# Tuning a minibinder against a universal stress protein

The target is a nucleotide-binding universal stress UspA family protein from Helcobacillus.

Target sequence: MSIVVGYIPTAEGDAALGAALAWAESSGSSVVIANLQRGSSPDPRHATADQLESARARGTEAGLSVAVRTVQVPEDVSTSTGLIRLVEEEGADALTIGVRRNREFAPHLLGSTVQHILLDAPCDVLVA

Starting binder sequence: PIINEGGGYPLIFKNKKNIPYIELSKKDFKLIGKEYLEDLLKELGFKMTIEEKDNEIIVYFYEQ

Computed backbone of the complex, before any changes:
């Protein structure tokens, strides 16, 4: 079966990837690295091809089957909706997401995205 | 699970038949702490209730 991880090249995204890889190793699952890109404009916060390949290599070096999916999400579609749709398309058994780990958490912006996922994802969700 | 400075405990959130919950061993519940879970869920916009079962704690969460 498969685990989708919502990946960004940050400490929280790398933690989410690590958690997904550990979960996949213990469960015998494959991993899908979800690289969601909202809108049409280049964004320097998006993962580069080299960063995505490094992320994939972490899993393949551990003996796991890992794929990368870059998905363009329309500007009027939320990131949470984009992740849920990908989980449904992949038929994934699990989703792993990272939560921003700063001292001031902004629940209205980050909380509503996470809340939507926790209420509506069709699978178990690991919050790393 | 690995926790960075200021990081949280990794948690698996479940939603079965539109009932969202976290399932924990009693050992893990003691390690995490009720107050930590309550604060985390509150930041996400949820209230929580707890059900103690034979070998586990079920933490139900729901919108305020």
């Amino acid at each position: 079966m498969s685990i989708v991880v919502g990946y960004i090249p940050t400490a929280e995204g790398d933690a989410a990837l690590g958690a997904a890889l550990a979960w996949a190793e213990s469960s015998g699952s494959s991993v899908v690295i979800a690289n969601l890109q909202r809108g049409s404009s280049p964004d320097p916060r998006h993962a580069t091809a080299d960063q995505l390949e490094s992320a994939r290599a972490r899993g393949t070096e551990a003996g796991l089957s890992v794929a990368v999916r870059t998905v363009q999400v329309p500007e009027d579609v939320s990131t949470s909706t984009g992740l849920i749709r990908l989980v449904e398309e992949e038929g994934a058994d699990a989703l792993t997401i990272g939560v921003r780990r700063n001292r001031e958490f902004a629940p209205h912006l980050l909380g509503s995205t996470v809340q939507h996922i926790l209420l509506d994802a069709p699978c178990d969700v690991l919050v790393a | 699970p690995i926790i960075n400075e200021g990081g949280g405990y990794p948690l698996i959130f479940k939603n079965k038949k539109n009932i969202p919950y976290i399932e924990l061993s009693k050992k893990d519940f003691k390690l995490i702490g009720k107050e930590y879970l309550e604060d985390l869920l509150k930041e996400l916009g949820f209230k929580m209730t707890i059900e103690e079962k034979d070998n586990e704690i079920i933490v139900y969460f729901y919108e305020q």

All structures and binding changes described here are computational predictions rather than measurements.

## The binder's second strand

The first trial is Lys14Gln. Lys14, on the binder's second strand, forms a salt bridge with target Asp124. Introduced into this binder, the mutation is a predicted setback for binding. Gln14 still rests against Asp124, but a neutral amide cannot pair charges, which probably explains the loss. The starting design remains the parent sequence, the best so far and the basis for the next mutation.

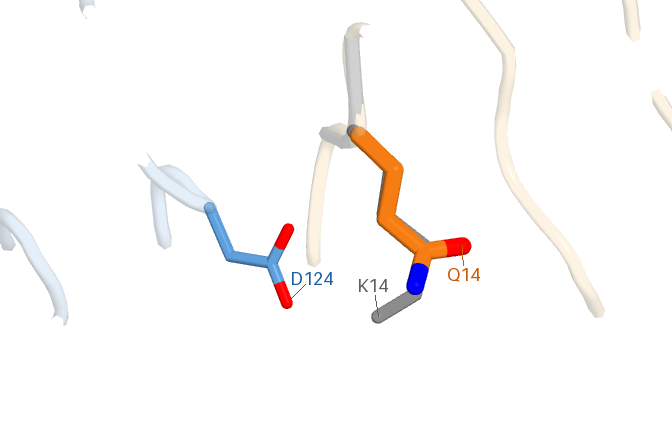
Lys14Gln beside target Asp124, with the old side chain in gray, the new one in orange and the target residue in blue. Here and below, any dashes link polar atoms that lie close in one sampled model; the text follows the consensus of the predictions, so the two can differ.

Lys14Leu replaces the same salt-bridging lysine with a hydrocarbon side chain. Following this mutation, predicted binding is sharply reduced, and no reliable bound structure emerges. Leucine offers target Asp124 neither charge nor hydrogen bonding, which may be why it fares worse than glutamine.

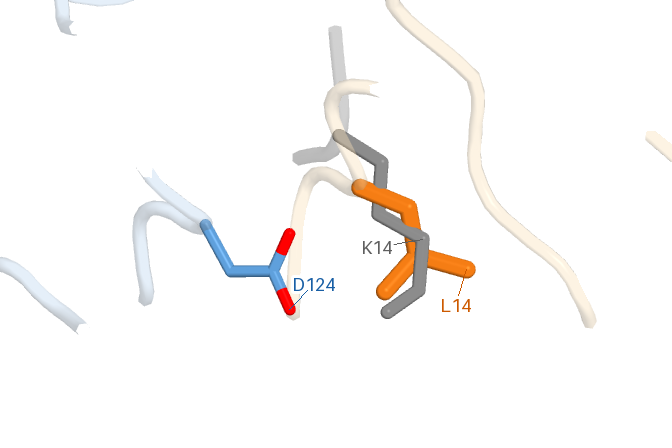
Lys14Leu beside target Asp124.

Leu11Val alters a residue on the same strand whose backbone hydrogen-bonds to that of target Val127. Binding is predicted to be essentially unchanged relative to the parent sequence. Val11 keeps the bond, plausibly because it involves only main-chain atoms and valine suits a strand. Some contacts elsewhere rearrange without net benefit, and Leu11 stays.

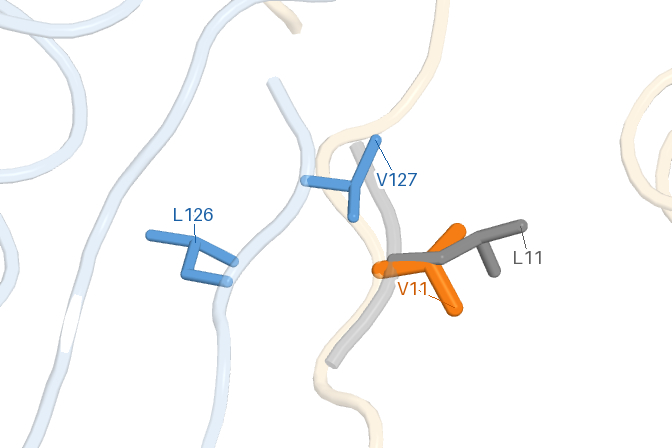
Leu11Val with target Leu126 and Val127.

## Around the target helix bearing Leu118

Phe61Trp enlarges a ring on the binder's fifth strand that lies against target Leu118. In this binder, the mutation is a computed setback. Trp61 still meets Leu118, but binder Asn15 and Pro20 lose their contacts with target Leu119, and binder Ile12 leaves target Asp124. The bulkier ring may nudge the surrounding interface apart.

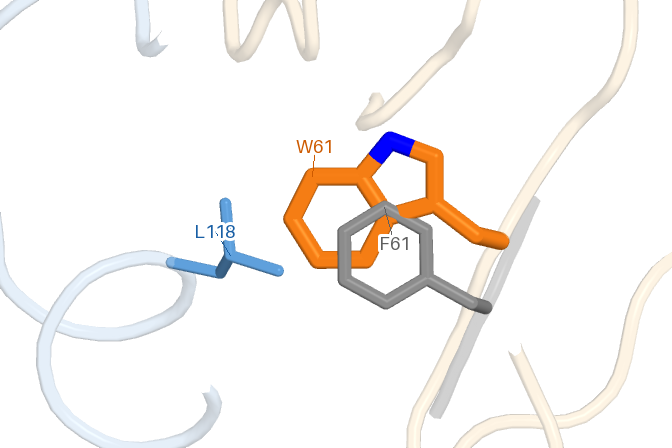
Phe61Trp with target Leu118.

Phe46Tyr adds a hydroxyl to a fourth-strand ring that sits against target Gln115, Leu118 and Leu119. With this change, modelled binding falls steeply, and the binder cannot be placed with confidence. A likely reason is that this largely nonpolar patch lacks room or a partner for the hydroxyl.

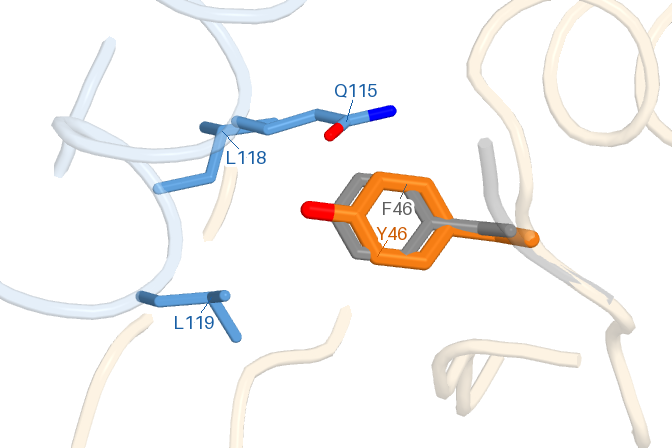
Phe46Tyr with target Gln115, Leu118 and Leu119.

Asn15Asp changes a second-strand side chain that hydrogen-bonds to the backbone of target Leu119. The prediction is much weaker binding than for the parent sequence, with no dependable bound arrangement. Asparagine can donate a hydrogen bond to a backbone carbonyl. Aspartate has nearly the same shape but cannot, and its negative charge probably sits poorly near carbonyl oxygens.

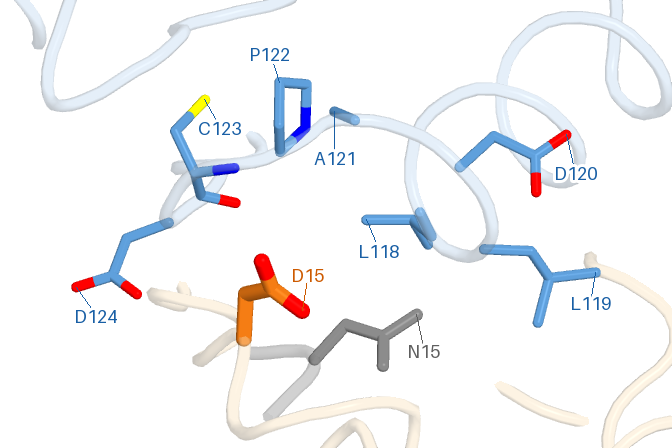
Asn15Asp beside the target stretch from Leu118 to Asp124.

Phe46Ile puts a branched aliphatic group in place of the binder ring covering target Gln115, Leu118 and Leu119. The mutation is a major setback for predicted binding, leaving the complex uncertain. Hydrophobicity alone is apparently not enough here.

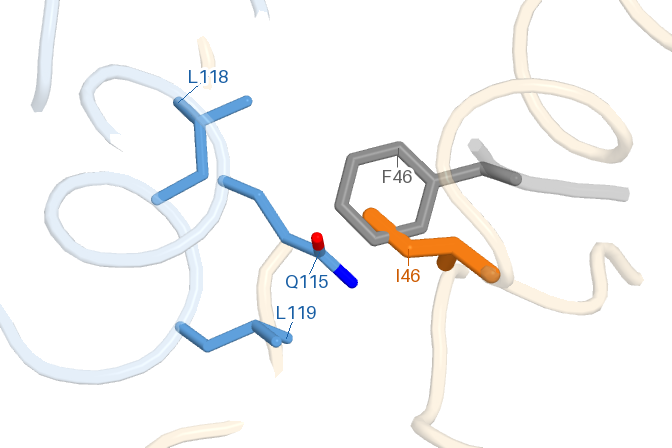
Phe46Ile with target Gln115, Leu118 and Leu119.

Phe46Val offers the same three target residues a still smaller side chain. After this mutation, computed binding is greatly reduced, again without a trustworthy structure. Like isoleucine, valine probably lacks the reach and broad face of the ring.

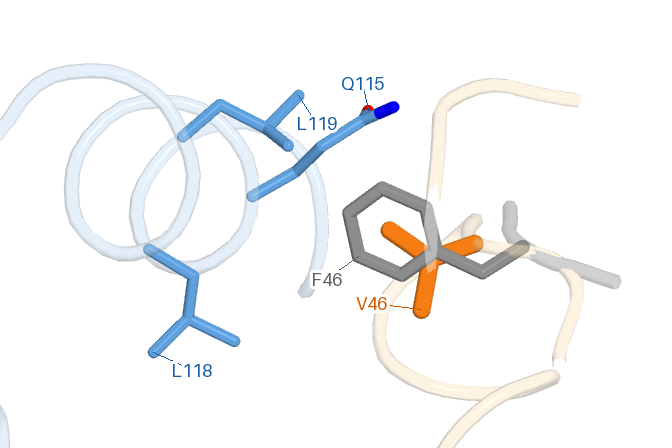
Phe46Val with target Gln115, Leu118 and Leu119.

Gly45Pro changes a binder loop residue that only grazes target Gln115. Predicted binding is weakened relative to the parent sequence. Pro45 presses against Gln115, but the binder shifts. Its Lys14 loses the salt bridge to target Asp124, and its Asn15 trades the hydrogen bond to target Leu119 for bonds to Ala121 and Asp124. Proline's restricted backbone may be unable to follow the path that glycine allows.

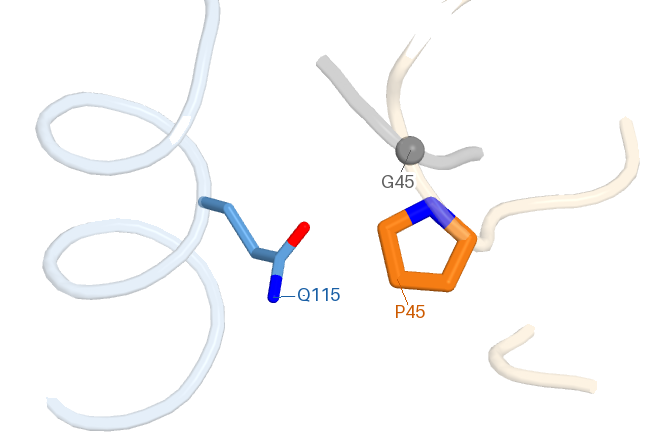
Gly45Pro near target Gln115, with the old binder laid onto the new pose.

Phe46Asn substitutes a small polar amide for the binder ring on target Gln115, Leu118 and Leu119. Introduced here, it is a large predicted setback, and no convincing complex forms. Taken together, the substitutions suggest that this site needs a side chain that is large, flat and nonpolar all at once.

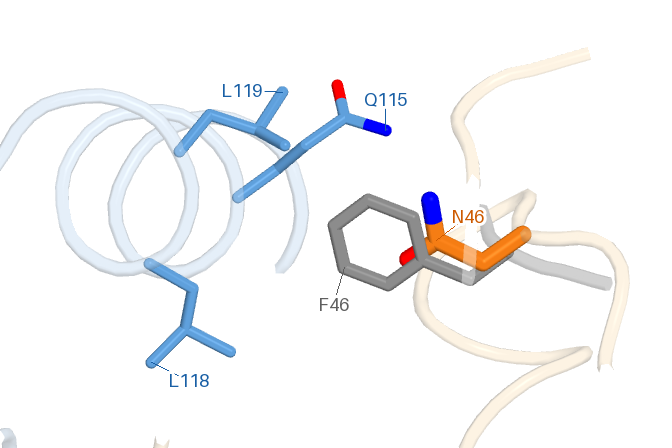
Phe46Asn laid onto the earlier design's pose, with target Gln115, Leu118 and Leu119.

## Near the target loop bearing Val99

Glu5Ala removes an acidic group from a binder loop that brushes target Arg103. Following the mutation, predicted binding is reduced. Ala5 only skims target Arg101, to which binder Tyr36 gains a hydrogen bond. Binder Phe13 also picks up a contact with target Val125, while binder Pro20 leaves target Leu119. Weaker attraction to the target's arginines is possible, but the contacts give no clear explanation.

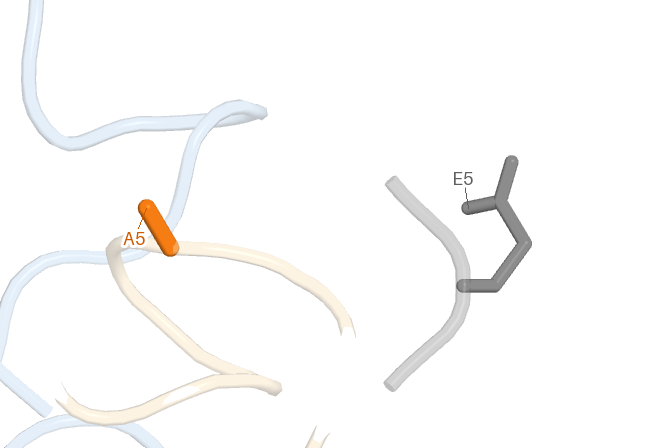
Glu5Ala with the old binder laid onto the new pose and no target residue close enough to draw.

Leu44Phe sits in the binder's second helix, where leucine touches target Val114 and hydrogen-bonds through its backbone to target Gln115. The prediction is greatly improved binding relative to the parent sequence. Phe44 keeps both interactions and also reaches target Val99 and Leu118, although binder Pro20 loses touch with target Leu119. The ring seems to fill a hydrophobic space that leucine only partly occupies. This variant becomes the parent sequence.

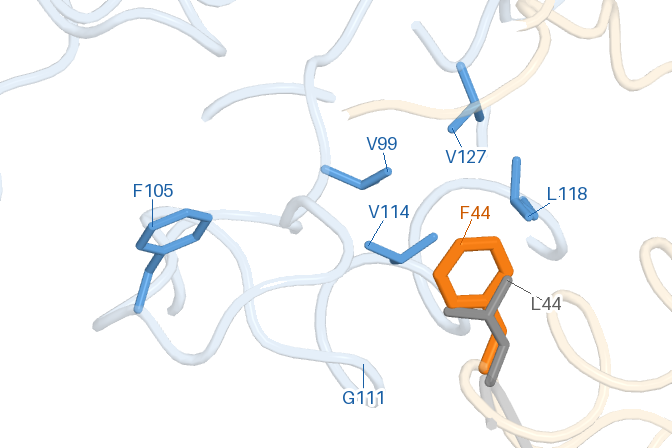
Leu44Phe among target Val99, Phe105, Gly111, Val114, Leu118 and Val127.

Leu40Phe makes the same substitution one helical turn earlier, at a binder position with no consistent target contact. In this binder, it is a severe setback for modelled binding. Phe40 reaches target Val99, but binder Phe44 loses target Leu118, and the backbone of binder Gly45 loses a hydrogen bond to target Gln115. The two rings may compete for space, so Leu40 stays.

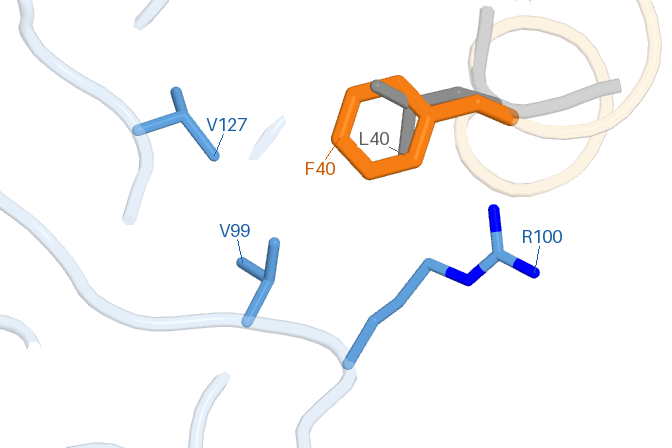
Leu40Phe with target Val99, Arg100 and Val127.

## The paired strands and the flanking helix

Ile12Leu moves a branch point in a second-strand side chain that contacts target Trp23, Asp124 and Leu126. With this mutation, predicted binding drops sharply. Leu12 keeps Trp23 and Leu126 but loses Asp124. Binder Phe13 gains a contact with target Val125, while binder Asn15 and Phe61 let go of target Leu119 and Leu118, respectively. Isoleucine branches close to the backbone, which favors strands and may fit this surface more closely.

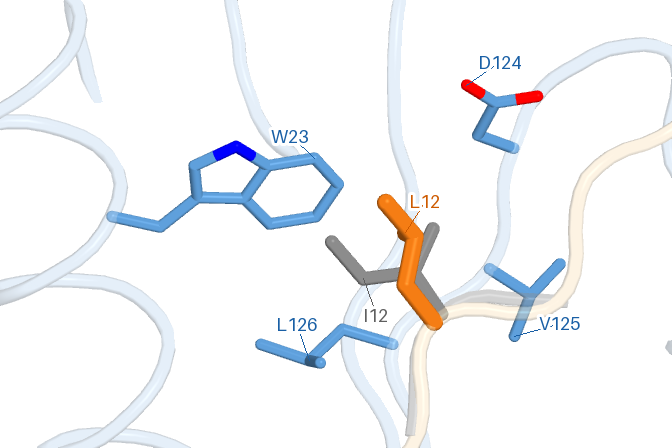
Ile12Leu with target Trp23, Asp124, Val125 and Leu126.

Pro10Asp lies earlier on that binder strand, where proline makes only glancing contact with target Leu126, Val127 and Ala128. Computed binding is improved relative to the parent sequence. Asp10 settles against target Leu126 and Ala128. No salt bridge appears, so the gain may come from freeing the strand of proline's constraint rather than from adding charge. The parent sequence now carries Pro10Asp/Leu44Phe.

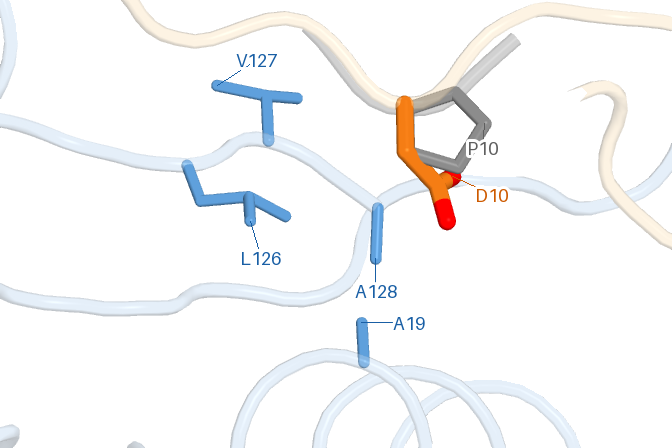
Pro10Asp with target Ala19, Leu126, Val127 and Ala128.

Glu43Lys reverses a charge in the binder's second helix, at a residue lightly touching target Arg100, Arg103 and Gly111. Introduced into this binder, it is predicted to be a neutral change. Lys43 lies against target Phe105. Despite the nearby arginines, charge seems to matter little here, or the new contact offsets its cost. The mutation is not kept.

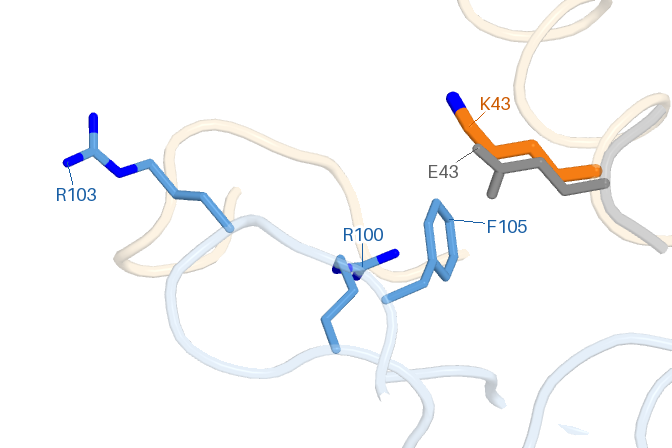
Glu43Lys with target Arg100, Arg103 and Phe105.

Ile12Leu is next tried with Asp10 present, again replacing the binder isoleucine that meets target Trp23, Asp124 and Leu126. Following the mutation, modelled binding is greatly reduced. Leu12 again loses target Asp124, and binder Phe61 loses target Leu118. New contacts from binder Phe13 to target Val125 and from binder Asn15 to the backbone of target Leu118 do not compensate. The same outcome in two backgrounds strengthens the case that isoleucine's shape matters.

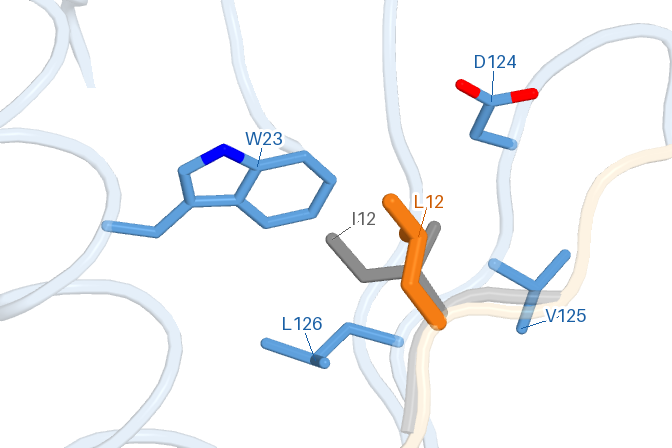
Ile12Leu, tried again, with target Trp23, Asp124, Val125 and Leu126.

Glu23Asp shortens a side chain on the binder's third strand that has no lasting contact with the target. Predicted binding is about level with the parent sequence, which is retained. Asp23 also makes no steady contact, the likely reason for the small effect. Binder Lys14 now touches target Asp124 without a salt bridge, suggesting that a nearby positive charge may matter more than its exact geometry.

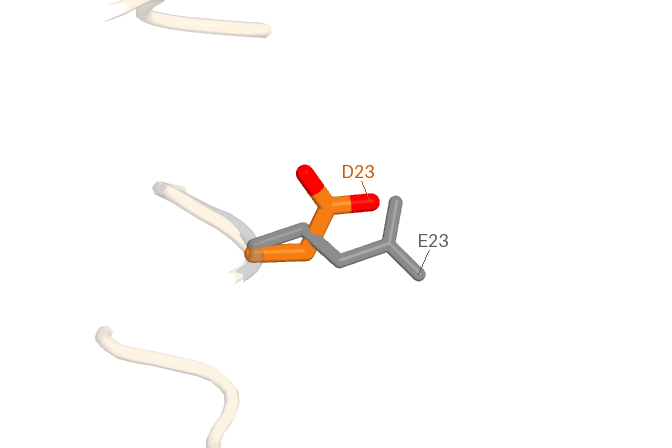
Glu23Asp, with no target residue close enough to draw.

Phe44Tyr adds a hydroxyl to the binder helix residue that contacts target Val99, Val114 and Leu118. In this binder, the mutation is roughly neutral for predicted binding. Tyr44 loses Val99 but keeps Val114, Leu118 and its backbone hydrogen bond to target Gln115. An aromatic ring reaching Leu118 therefore seems more important than the Val99 contact. Phe44 is retained.

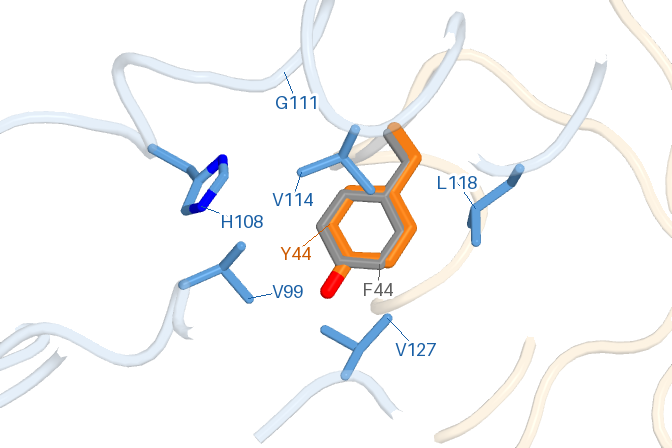
Phe44Tyr among target Val99, His108, Gly111, Val114, Leu118 and Val127.

## The whole interface

The best design overall is Pro10Asp/Leu44Phe. Its interface is confidently modelled, and it is predicted to bind far better than the starting binder.

Final binder sequence: PIINEGGGYDLIFKNKKNIPYIELSKKDFKLIGKEYLEDLLKEFGFKMTIEEKDNEIIVYFYEQ

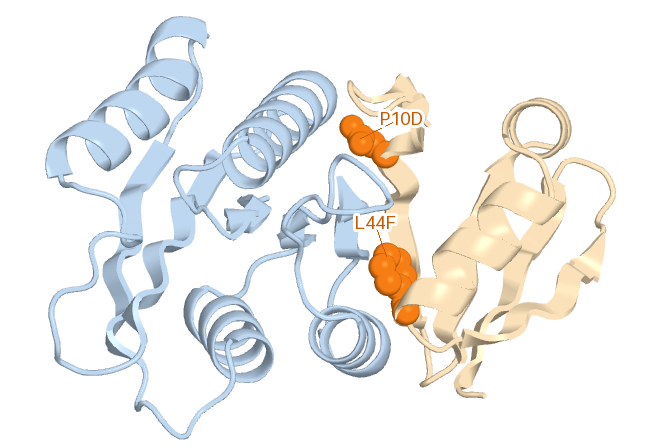
The final complex, with the target in pale blue, the binder in pale orange and the Pro10Asp/Leu44Phe side chains as orange spheres.

The predictions favor a binder strand that pairs with the target's, joining the backbones of binder residues 11 and 13 to target Val127 and Val125. Along that binder strand, aspartate is preferred to proline at 10, leucine or valine serves at 11, and isoleucine is strongly preferred to leucine at 12. A positive side chain at 14 suits target Asp124, and a hydrogen-bond donor at 15 suits the backbone of target Leu119.

They also favor a hydrophobic cluster around target Leu118, formed by binder Phe13, Phe44, Phe46 and Phe61. The largest predicted gain comes from an aromatic ring at binder position 44, where phenylalanine and tyrosine do about equally well, whereas position 46 prefers phenylalanine to every alternative tried.

The binder changes that the predictions discourage are extra bulk at 40 or 61, proline at 45, a smaller or more polar residue at 46, an acid at 15, and the neutral replacements tried for Lys14 and Glu5. Several of these add a contact while disturbing others, so each mutation is best judged across the whole interface.